Researcher: The target is an amino acid-binding ACT domain protein: MFVKQISVFLENKPGKLSQVTDILEKNDIDISAISIADTTEFGILRMIVNKPEEAVAAIKAEKFPVSTTEVLAVEVADKPGGLNLALQTLNEAGVSIEYLYSFIKRNGKRALILFRVEDPEKAVEVLQSAGIKLYTTEEINSL

The starting binder is a nanobody of 113 residues: DVQLVESGGGLVQPGGSLRLSCAASESIASIDLLAWYRQGPGEQRELVAVIDSDGAALYADSVKGRFTISRDNAKNMVYLLMSNLRPEDTAVYYCNRLFYDPWGQGTQVTVSS

Co-folded model of the target and the binder:
Amino acid sequence: MFVKQISVFLENKPGKLSQVTDILEKNDIDISAISIADTTEFGILRMIVNKPEEAVAAIKAEKFPVSTTEVLAVEVADKPGGLNLALQTLNEAGVSIEYLYSFIKRNGKRALILFRVEDPEKAVEVLQSAGIKLYTTEEINSL
Amino acid sequence: DVQLVESGGGLVQPGGSLRLSCAASESIASIDLLAWYRQGPGEQRELVAVIDSDGAALYADSVKGRFTISRDNAKNMVYLLMSNLRPEDTAVYYCNRLFYDPWGQGTQVTVSS
Repeated sequence: MFVKQISVFLENKPGKLSQVTDILEKNDIDISAISIADTTEFGILRMIVNKPEEAVAAIKAEKFPVSTTEVLAVEVADKPGGLNLALQTLNEAGVSIEYLYSFIKRNGKRALILFRVEDPEKAVEVLQSAGIKLYTTEEINSL
Repeated sequence: DVQLVESGGGLVQPGGSLRLSCAASESIASIDLLAWYRQGPGEQRELVAVIDSDGAALYADSVKGRFTISRDNAKNMVYLLMSNLRPEDTAVYYCNRLFYDPWGQGTQVTVSS
């Protein structure tokens, strides 16, 4: 029930983000979700891509520090309160959310939100018990 | 949980060098990102350097060109080689997995004439 996320560490300087997206374009790699978090000293580019192993290899070849992480792809209703059900389910189960961001493409009236959580096995259990759909990597790639 | 213990700090004159060591209690080969942080008196802890499993590294602007992070997965060690030290480098230095809450005691580096 997990999706592979790529995390790339960037200097807070002009052009570094576009360098990474240029690498992905040159390797014909599609970005399904993207988010950037800034600190005083660096940025963290988080992505879901269709060819994660090729992306990691290409990014490492250009000497950017890169990591992979497992995240949850959670379907939510694309209406007021849709995200809140998932958040409340995790909170009531005591599952801490480290961060979240949205998928670029929508699937009708449904949205996908990427979650990084501290206890991912417990998160899967409580979300599924609440009737919340989680997407697999194969399902993500079929969108 | 992996325990990380910092050592190698001390008192050094401006322009001097030190090598900090970080010993892990378990294998670090599977840990993608390892980092050195520092915290000066009354300051927030800040990232100094990060290194991935293949040795790609990123540095804070304040230390770039003077500090080198490295890792030895076979010995379960992370290092920070500090050269051309300045008084503003005075801090407690911490080694950790990136974005991991439990912190060690750190190792004090003091740069003064």

How does it sit on the target?

Modeller: It has no reliably predicted pose. All structures and outcomes here are computed, and none is measured. Numbering is sequential along each chain, with no antibody scheme. Each round is compared with the reference, the best design so far, which is initially this one.

Researcher: Round 1 changes the binder's CDR2, where no contacts can yet be assigned. What's the likely effect of D52E+S53A+D54N?

Modeller: Likely a loss in binding. Lengthening one acid, neutralizing another and removing a hydroxyl leaves the pose unresolved, so no contact explains the decline.

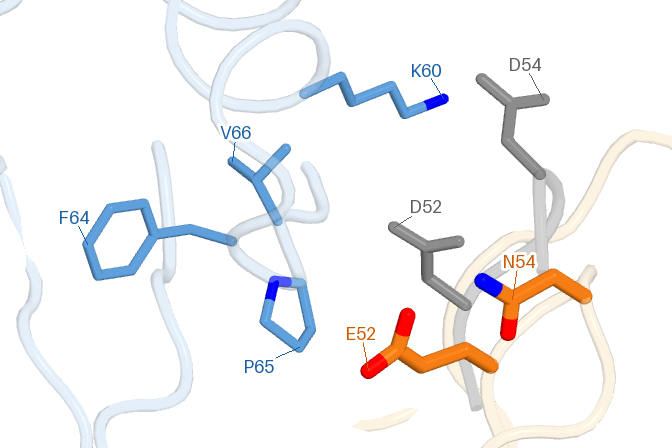
D52E and D54N near target K60, F64, P65 and V66, with old side chains gray, new ones orange and target residues blue. Only one of the repeated predictions is pictured each time, with dashes for its possible hydrogen bonds; the text follows the consensus of the predictions, so the two can differ.

Researcher: Round 2 returns to the start and the same unplaced loop. True or false: D52S+D54S+L58I strengthens predicted binding.

Modeller: False; predicted binding gets weaker. Two acids become small polar residues, but the nanobody still finds no dependable position.

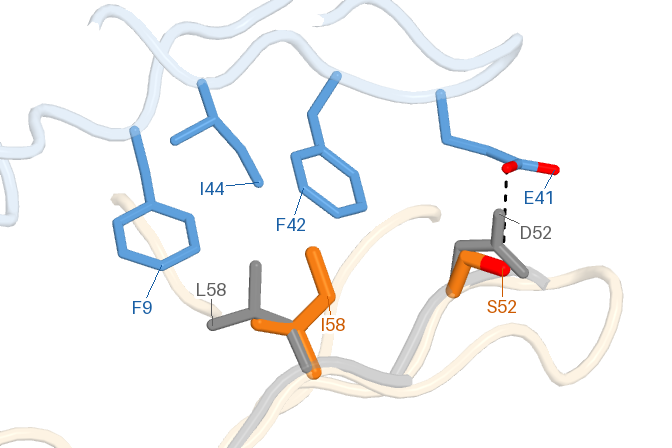
L58I and D52S near target F9, E41, F42 and I44.

Researcher: Round 3 alters two CDR2 residues and one in CDR3, all without known partners. Is modelled binding worse or better with A57I+L58D+F99V?

Modeller: Worse in the model. The placement stays uncertain, and the three effects cannot be separated.

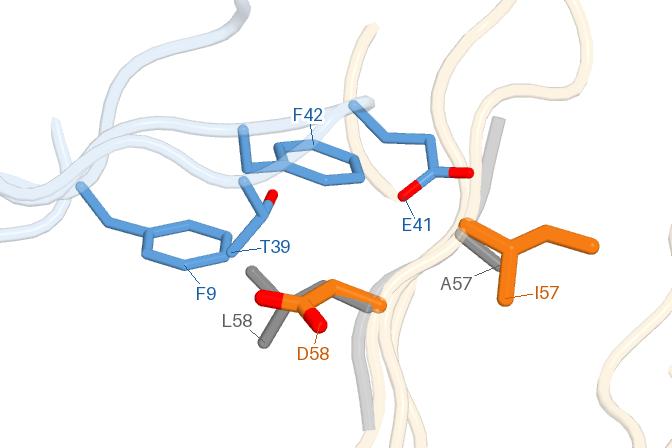
L58D and A57I near target F9, T39, E41 and F42.

Researcher: Round 4 takes D32 in CDR1 and L58 in CDR2, likewise unplaced. Can D32E+L58K be regarded as beneficial for engaging the target?

Modeller: No, it is predicted to be detrimental. Again there is no trustworthy interface to interpret, and the start remains the reference.

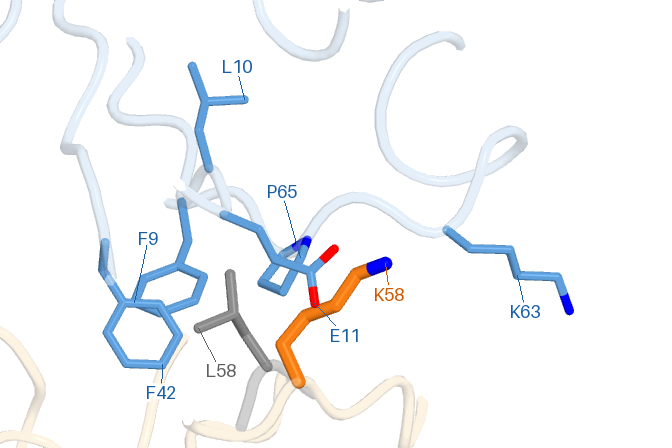
L58K near target F9, L10, E11, F42, K63 and P65.

Researcher: Round 5 changes one residue in each CDR, none with established contacts. What's the likely effect of L33V+D54E+L98F?

Modeller: Likely a gain in binding, and this becomes the reference. A pose emerges, with V33 against target F9 and S67, E54 against target K60, and F98 against target F9 and I44. Covering the hydrophobic strand residues F9 and I44 may anchor it, though no single substitution can be credited.

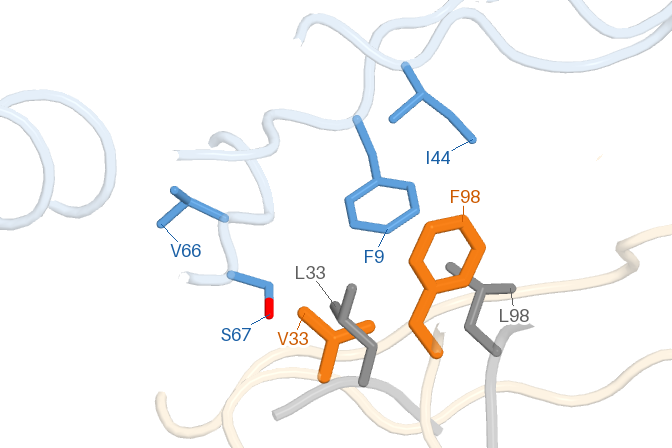
L33V and L98F with target F9, I44, V66 and S67.

Researcher: In CDR2, S53 hydrogen-bonds to target K60, and A57 grazes target P65. True or false: round 6, S53N+A57I, improves computed binding.

Modeller: True, computed binding improves, and both are kept. Yet N53 bonds to the same lysine, I57 still only grazes P65, and binder V50 loses target F42. The contacts don't account for the gain.

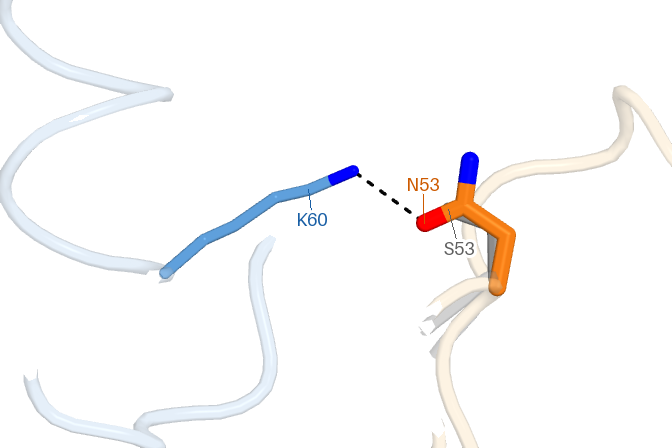
S53N with target K60.

Researcher: F98 in CDR3 rests on target F9 and I44. Is predicted binding worse or better with F98V in round 7?

Modeller: Better, by prediction, so V98 carries forward. It keeps only F9, but its neighbour F99 now reaches target S7, F9 and I44. The smaller side chain probably makes room for that ring. Binder D61 also ends its close approach to the like-charged target E41.

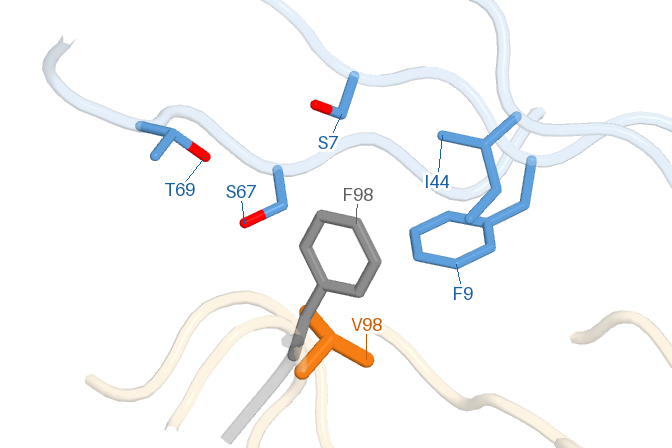
F98V with target S7, F9, I44, S67 and T69.

Researcher: S30 in CDR1 has no lasting contact, and D52 in CDR2 leans on target P65. Can round 8, S30Q+D52S, be regarded as beneficial?

Modeller: No, it is predicted to be about neutral, and the reference stays. In a different pose, Q30 meets target P120 and bonds through its backbone to target R116, while S52 touches target F9 and bonds to S67. These contacts may merely replace those of the old pose.

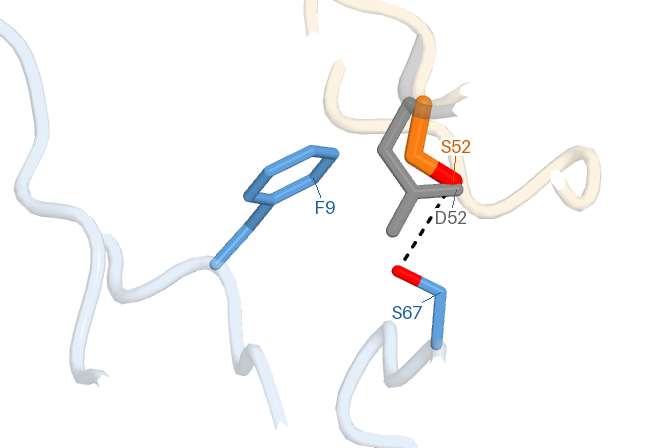
D52S with target F9 and S67.

Researcher: Within CDR2, V50 touches target F9 and P65, D52 touches P65, and E54 touches K60. What's the likely effect of V50L+D52E+E54Y in round 9?

Modeller: Likely a large loss in binding, and it is dropped. The pose becomes unreliable. All three side chains grow, so crowding of this loop against the target is a plausible cause.

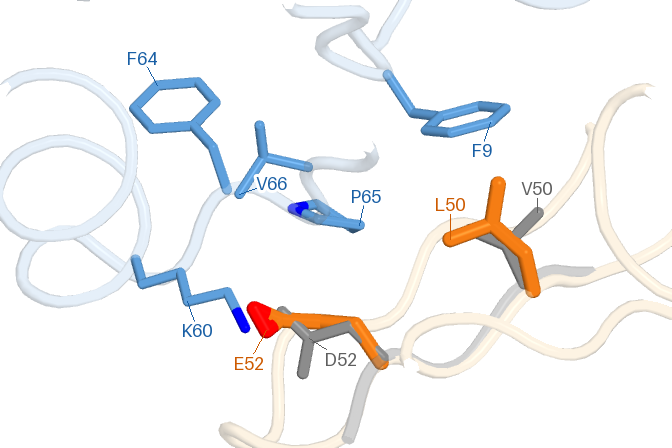
D52E and V50L near target F9, K60, F64, P65 and V66.

Researcher: D32 hydrogen-bonds to target S67 and the T68 backbone, V33 contacts target F9 and S67, and D52 still leans on P65. True or false: round 10, D32E+V33F+D52S, strengthens modelled binding.

Modeller: True, modelled binding improves, giving a new reference with a shifted pose. E32 forms a salt bridge with target R46 and hydrogen bonds with target Q5, S7, T69 and Y99. F33 spreads over target S7, V8, F9, I44, P65, V66 and S67, and S52 bonds to the V66 backbone. The longer acid seems to reach a polar cluster while the ring covers the strands beside it, though their shares are unknown.

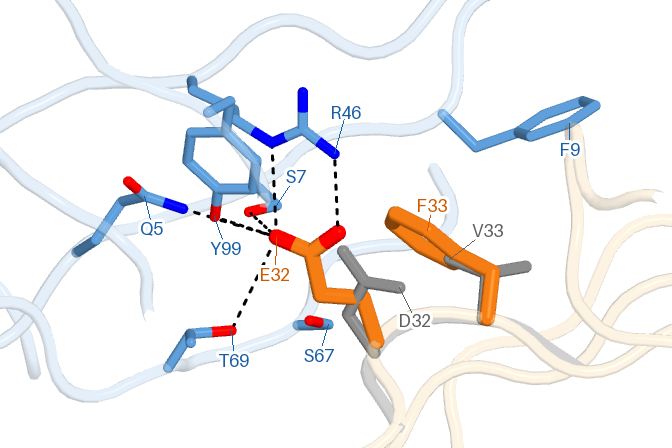
D32E and V33F with target Q5, S7, F9, R46, S67, T69 and Y99.

Researcher: Round 11 changes that E32 and F33, along with S30, which brushes target R116. Is computed binding worse or better with S30G+E32D+F33L?

Modeller: Computed binding is far worse, so the reference holds. The pose moves, G30 and D32 have no lasting contacts, and L33 keeps only target F9 and I44. Aspartate is probably too short for the polar cluster, and leucine covers less than a ring.

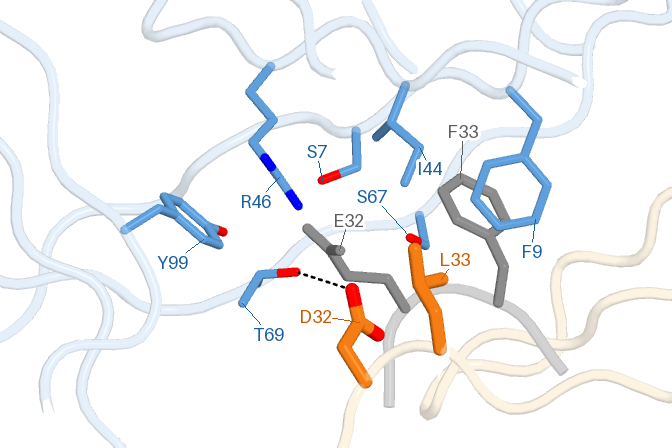
F33L and E32D with target S7, F9, I44, R46, S67, T69 and Y99.

Researcher: Round 12 changes only F33, which spans the target's surface from S7 and F9 across to S67. Can F33Y be regarded as beneficial?

Modeller: Yes, it is predicted to be beneficial and is kept. In a shifted pose, Y33 lies on target S7, F9 and I44 and hydrogen-bonds to S7. Binder S30 gains a backbone bond to target R116, while E32 gives up its bonds to Q5 and S7 and nears the like-charged target E98. The new bonds may outweigh those costs.

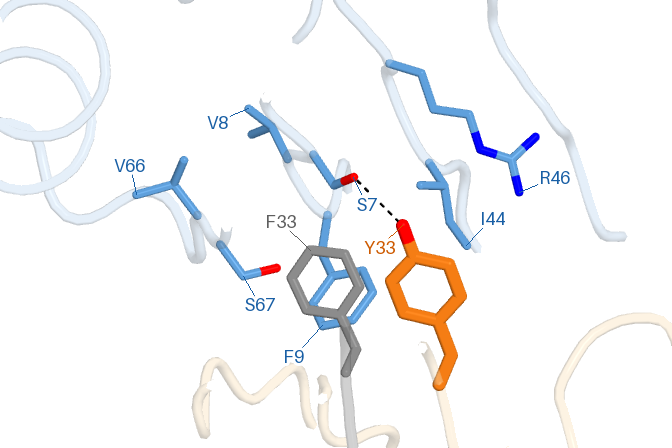
F33Y with target S7, V8, F9, I44, R46, V66 and S67.

Researcher: A56 in CDR2 sits against target P65 and V66. What's the likely effect of A56V in round 13?

Modeller: Likely a large loss in binding, so alanine stays. The valine adds target F9 and S67, but binder S30 loses its bond to R116, and E32 loses target T69 and its bond to Y99. In this pose, extra bulk in CDR2 may ease CDR1 away from its partners.

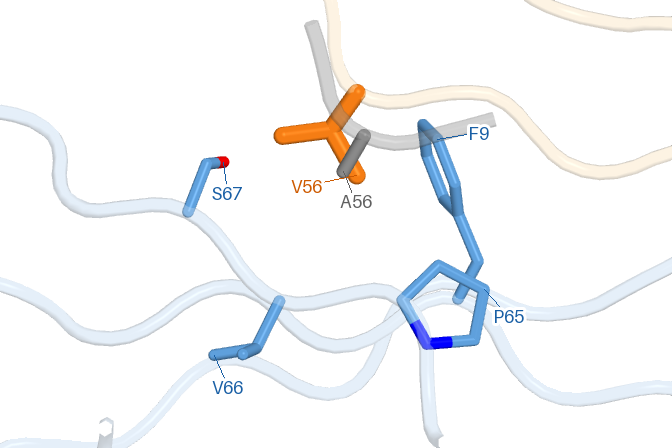
A56V with target F9, P65, V66 and S67.

Researcher: E54 now lies along target S67 and T68, hydrogen-bonding to T68's side chain and backbone. True or false: E54M, in round 14, strengthens predicted binding.

Modeller: False; predicted binding weakens, and E54 stays. Methionine keeps only S67, and binder N53 also loses its bond to the T68 backbone. This strand seems to reward hydrogen bonding that a nonpolar side chain cannot supply.

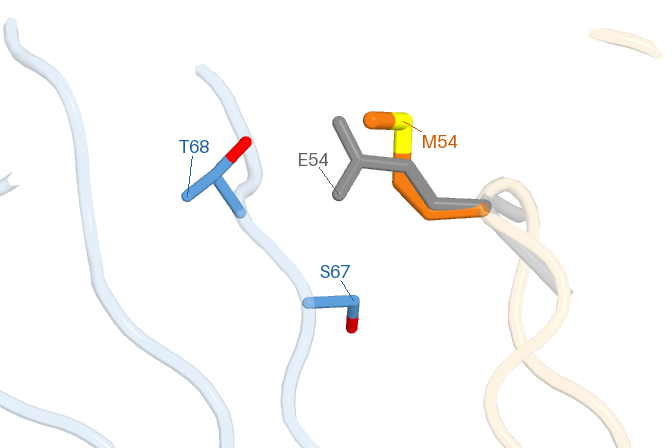
E54M with target S67 and T68.

Researcher: Y33 bonds to target S7 and covers F9 and I44, A56 meets P65 and V66, and F99 in CDR3 contacts target A37, T39 and I44. Is modelled binding worse or better with round 15, Y33F+A56V+F99L?

Modeller: Better in the model, making this the reference. The pose shifts, F33 regains its broad footprint, and E32 recovers its bonds to target Q5 and S7. Binder V56 now rests on target K60 and P65, and L99 on target A37, D38, F42 and I44. Phenylalanine at 33 trailed tyrosine before, and A56V alone was harmful, so the combination probably matters: the new pose may give valine room. F99L is never tested alone.

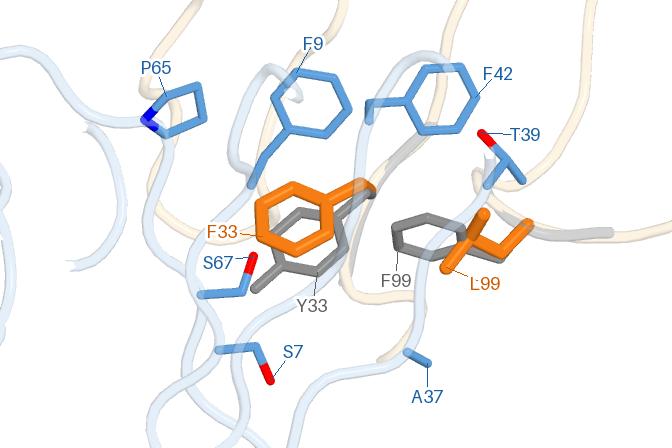
Y33F and F99L with target S7, F9, A37, T39, F42, P65 and S67.

Researcher: E32 pairs with target R46 and bonds to Q5, S7 and Y99. E54 bonds to target T68 and touches its V56, V66 and S67, while L58 touches target E11 and P65. Can round 16, E32D+E54D+L58N, be regarded as beneficial?

Modeller: No, it is predicted to be highly detrimental and is discarded. Both aspartates only skim the target, although N58 keeps its neighbours and adds target F9. The acids retain their charge, so lost reach is the likely problem.

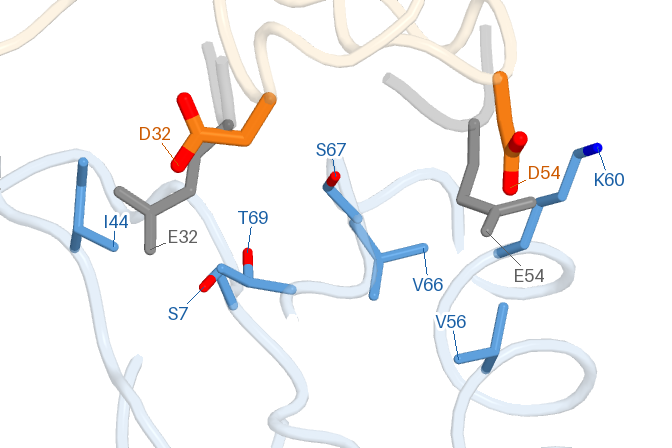
E32D and E54D with target S7, I44, V56, K60, V66, S67 and T69.

Researcher: S30 brushes target T69 and R116, F33 covers its broad patch, and R97 in CDR3 forms a salt bridge with target E98. What's the likely effect of S30T+F33W+R97Y in round 17?

Modeller: Likely a large loss in binding, leaving the reference unchanged. T30 bonds to target E98 and R116, and W33 to S7, but Y97 has no lasting partner and E32 loses its bonds to S7 and S67. The missing salt bridge and an oversized ring could both contribute.

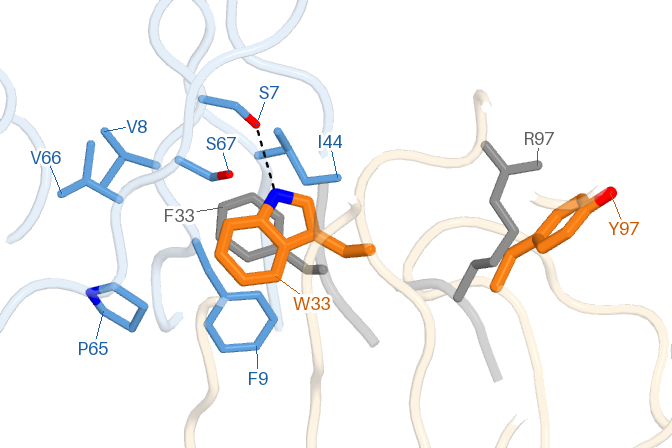
F33W and R97Y with target S7, V8, F9, I44, P65, V66 and S67.

Researcher: Which design is best overall?

Modeller: The one from round 15, with a confidently modelled interface and far better predicted binding than the start. It carries D32E+L33F+D52S+S53N+D54E+A56V+A57I+L98V+F99L: DVQLVESGGGLVQPGGSLRLSCAASESIASIEFLAWYRQGPGEQRELVAVISNEGVILYADSVKGRFTISRDNAKNMVYLLMSNLRPEDTAVYYCNRVLYDPWGQGTQVTVSS

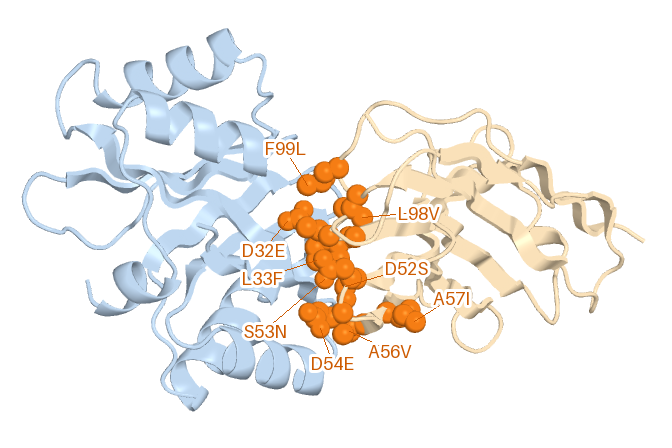
The final complex, with the target pale blue, the binder pale orange and side chains that differ from the start as orange spheres.

Researcher: What does this target want from a binder?

Modeller: The predictions favor hydrophobic cover over target F9, F42, I44 and P65. That means a single aromatic ring at binder position 33, phenylalanine or tyrosine depending on its surroundings, with a compact valine at 98 and leucine at 99. Binder Y37, L47, V50 and L58 extend the cover.

Around it, they favor polar side chains of the right length. Binder E32 reaches target R46, Q5, S7 and Y99, and R97 pairs with target E98. Binder S52, N53 and E54 hydrogen-bond along the target strand from V66 to T68.

They disfavor methionine at 54 and valine at 56 introduced alone. With less certainty, since these come in combinations, they also argue against shortening the glutamates to aspartate, leucine or tryptophan at 33, removing R97, and enlarging 50, 52 and 54 together.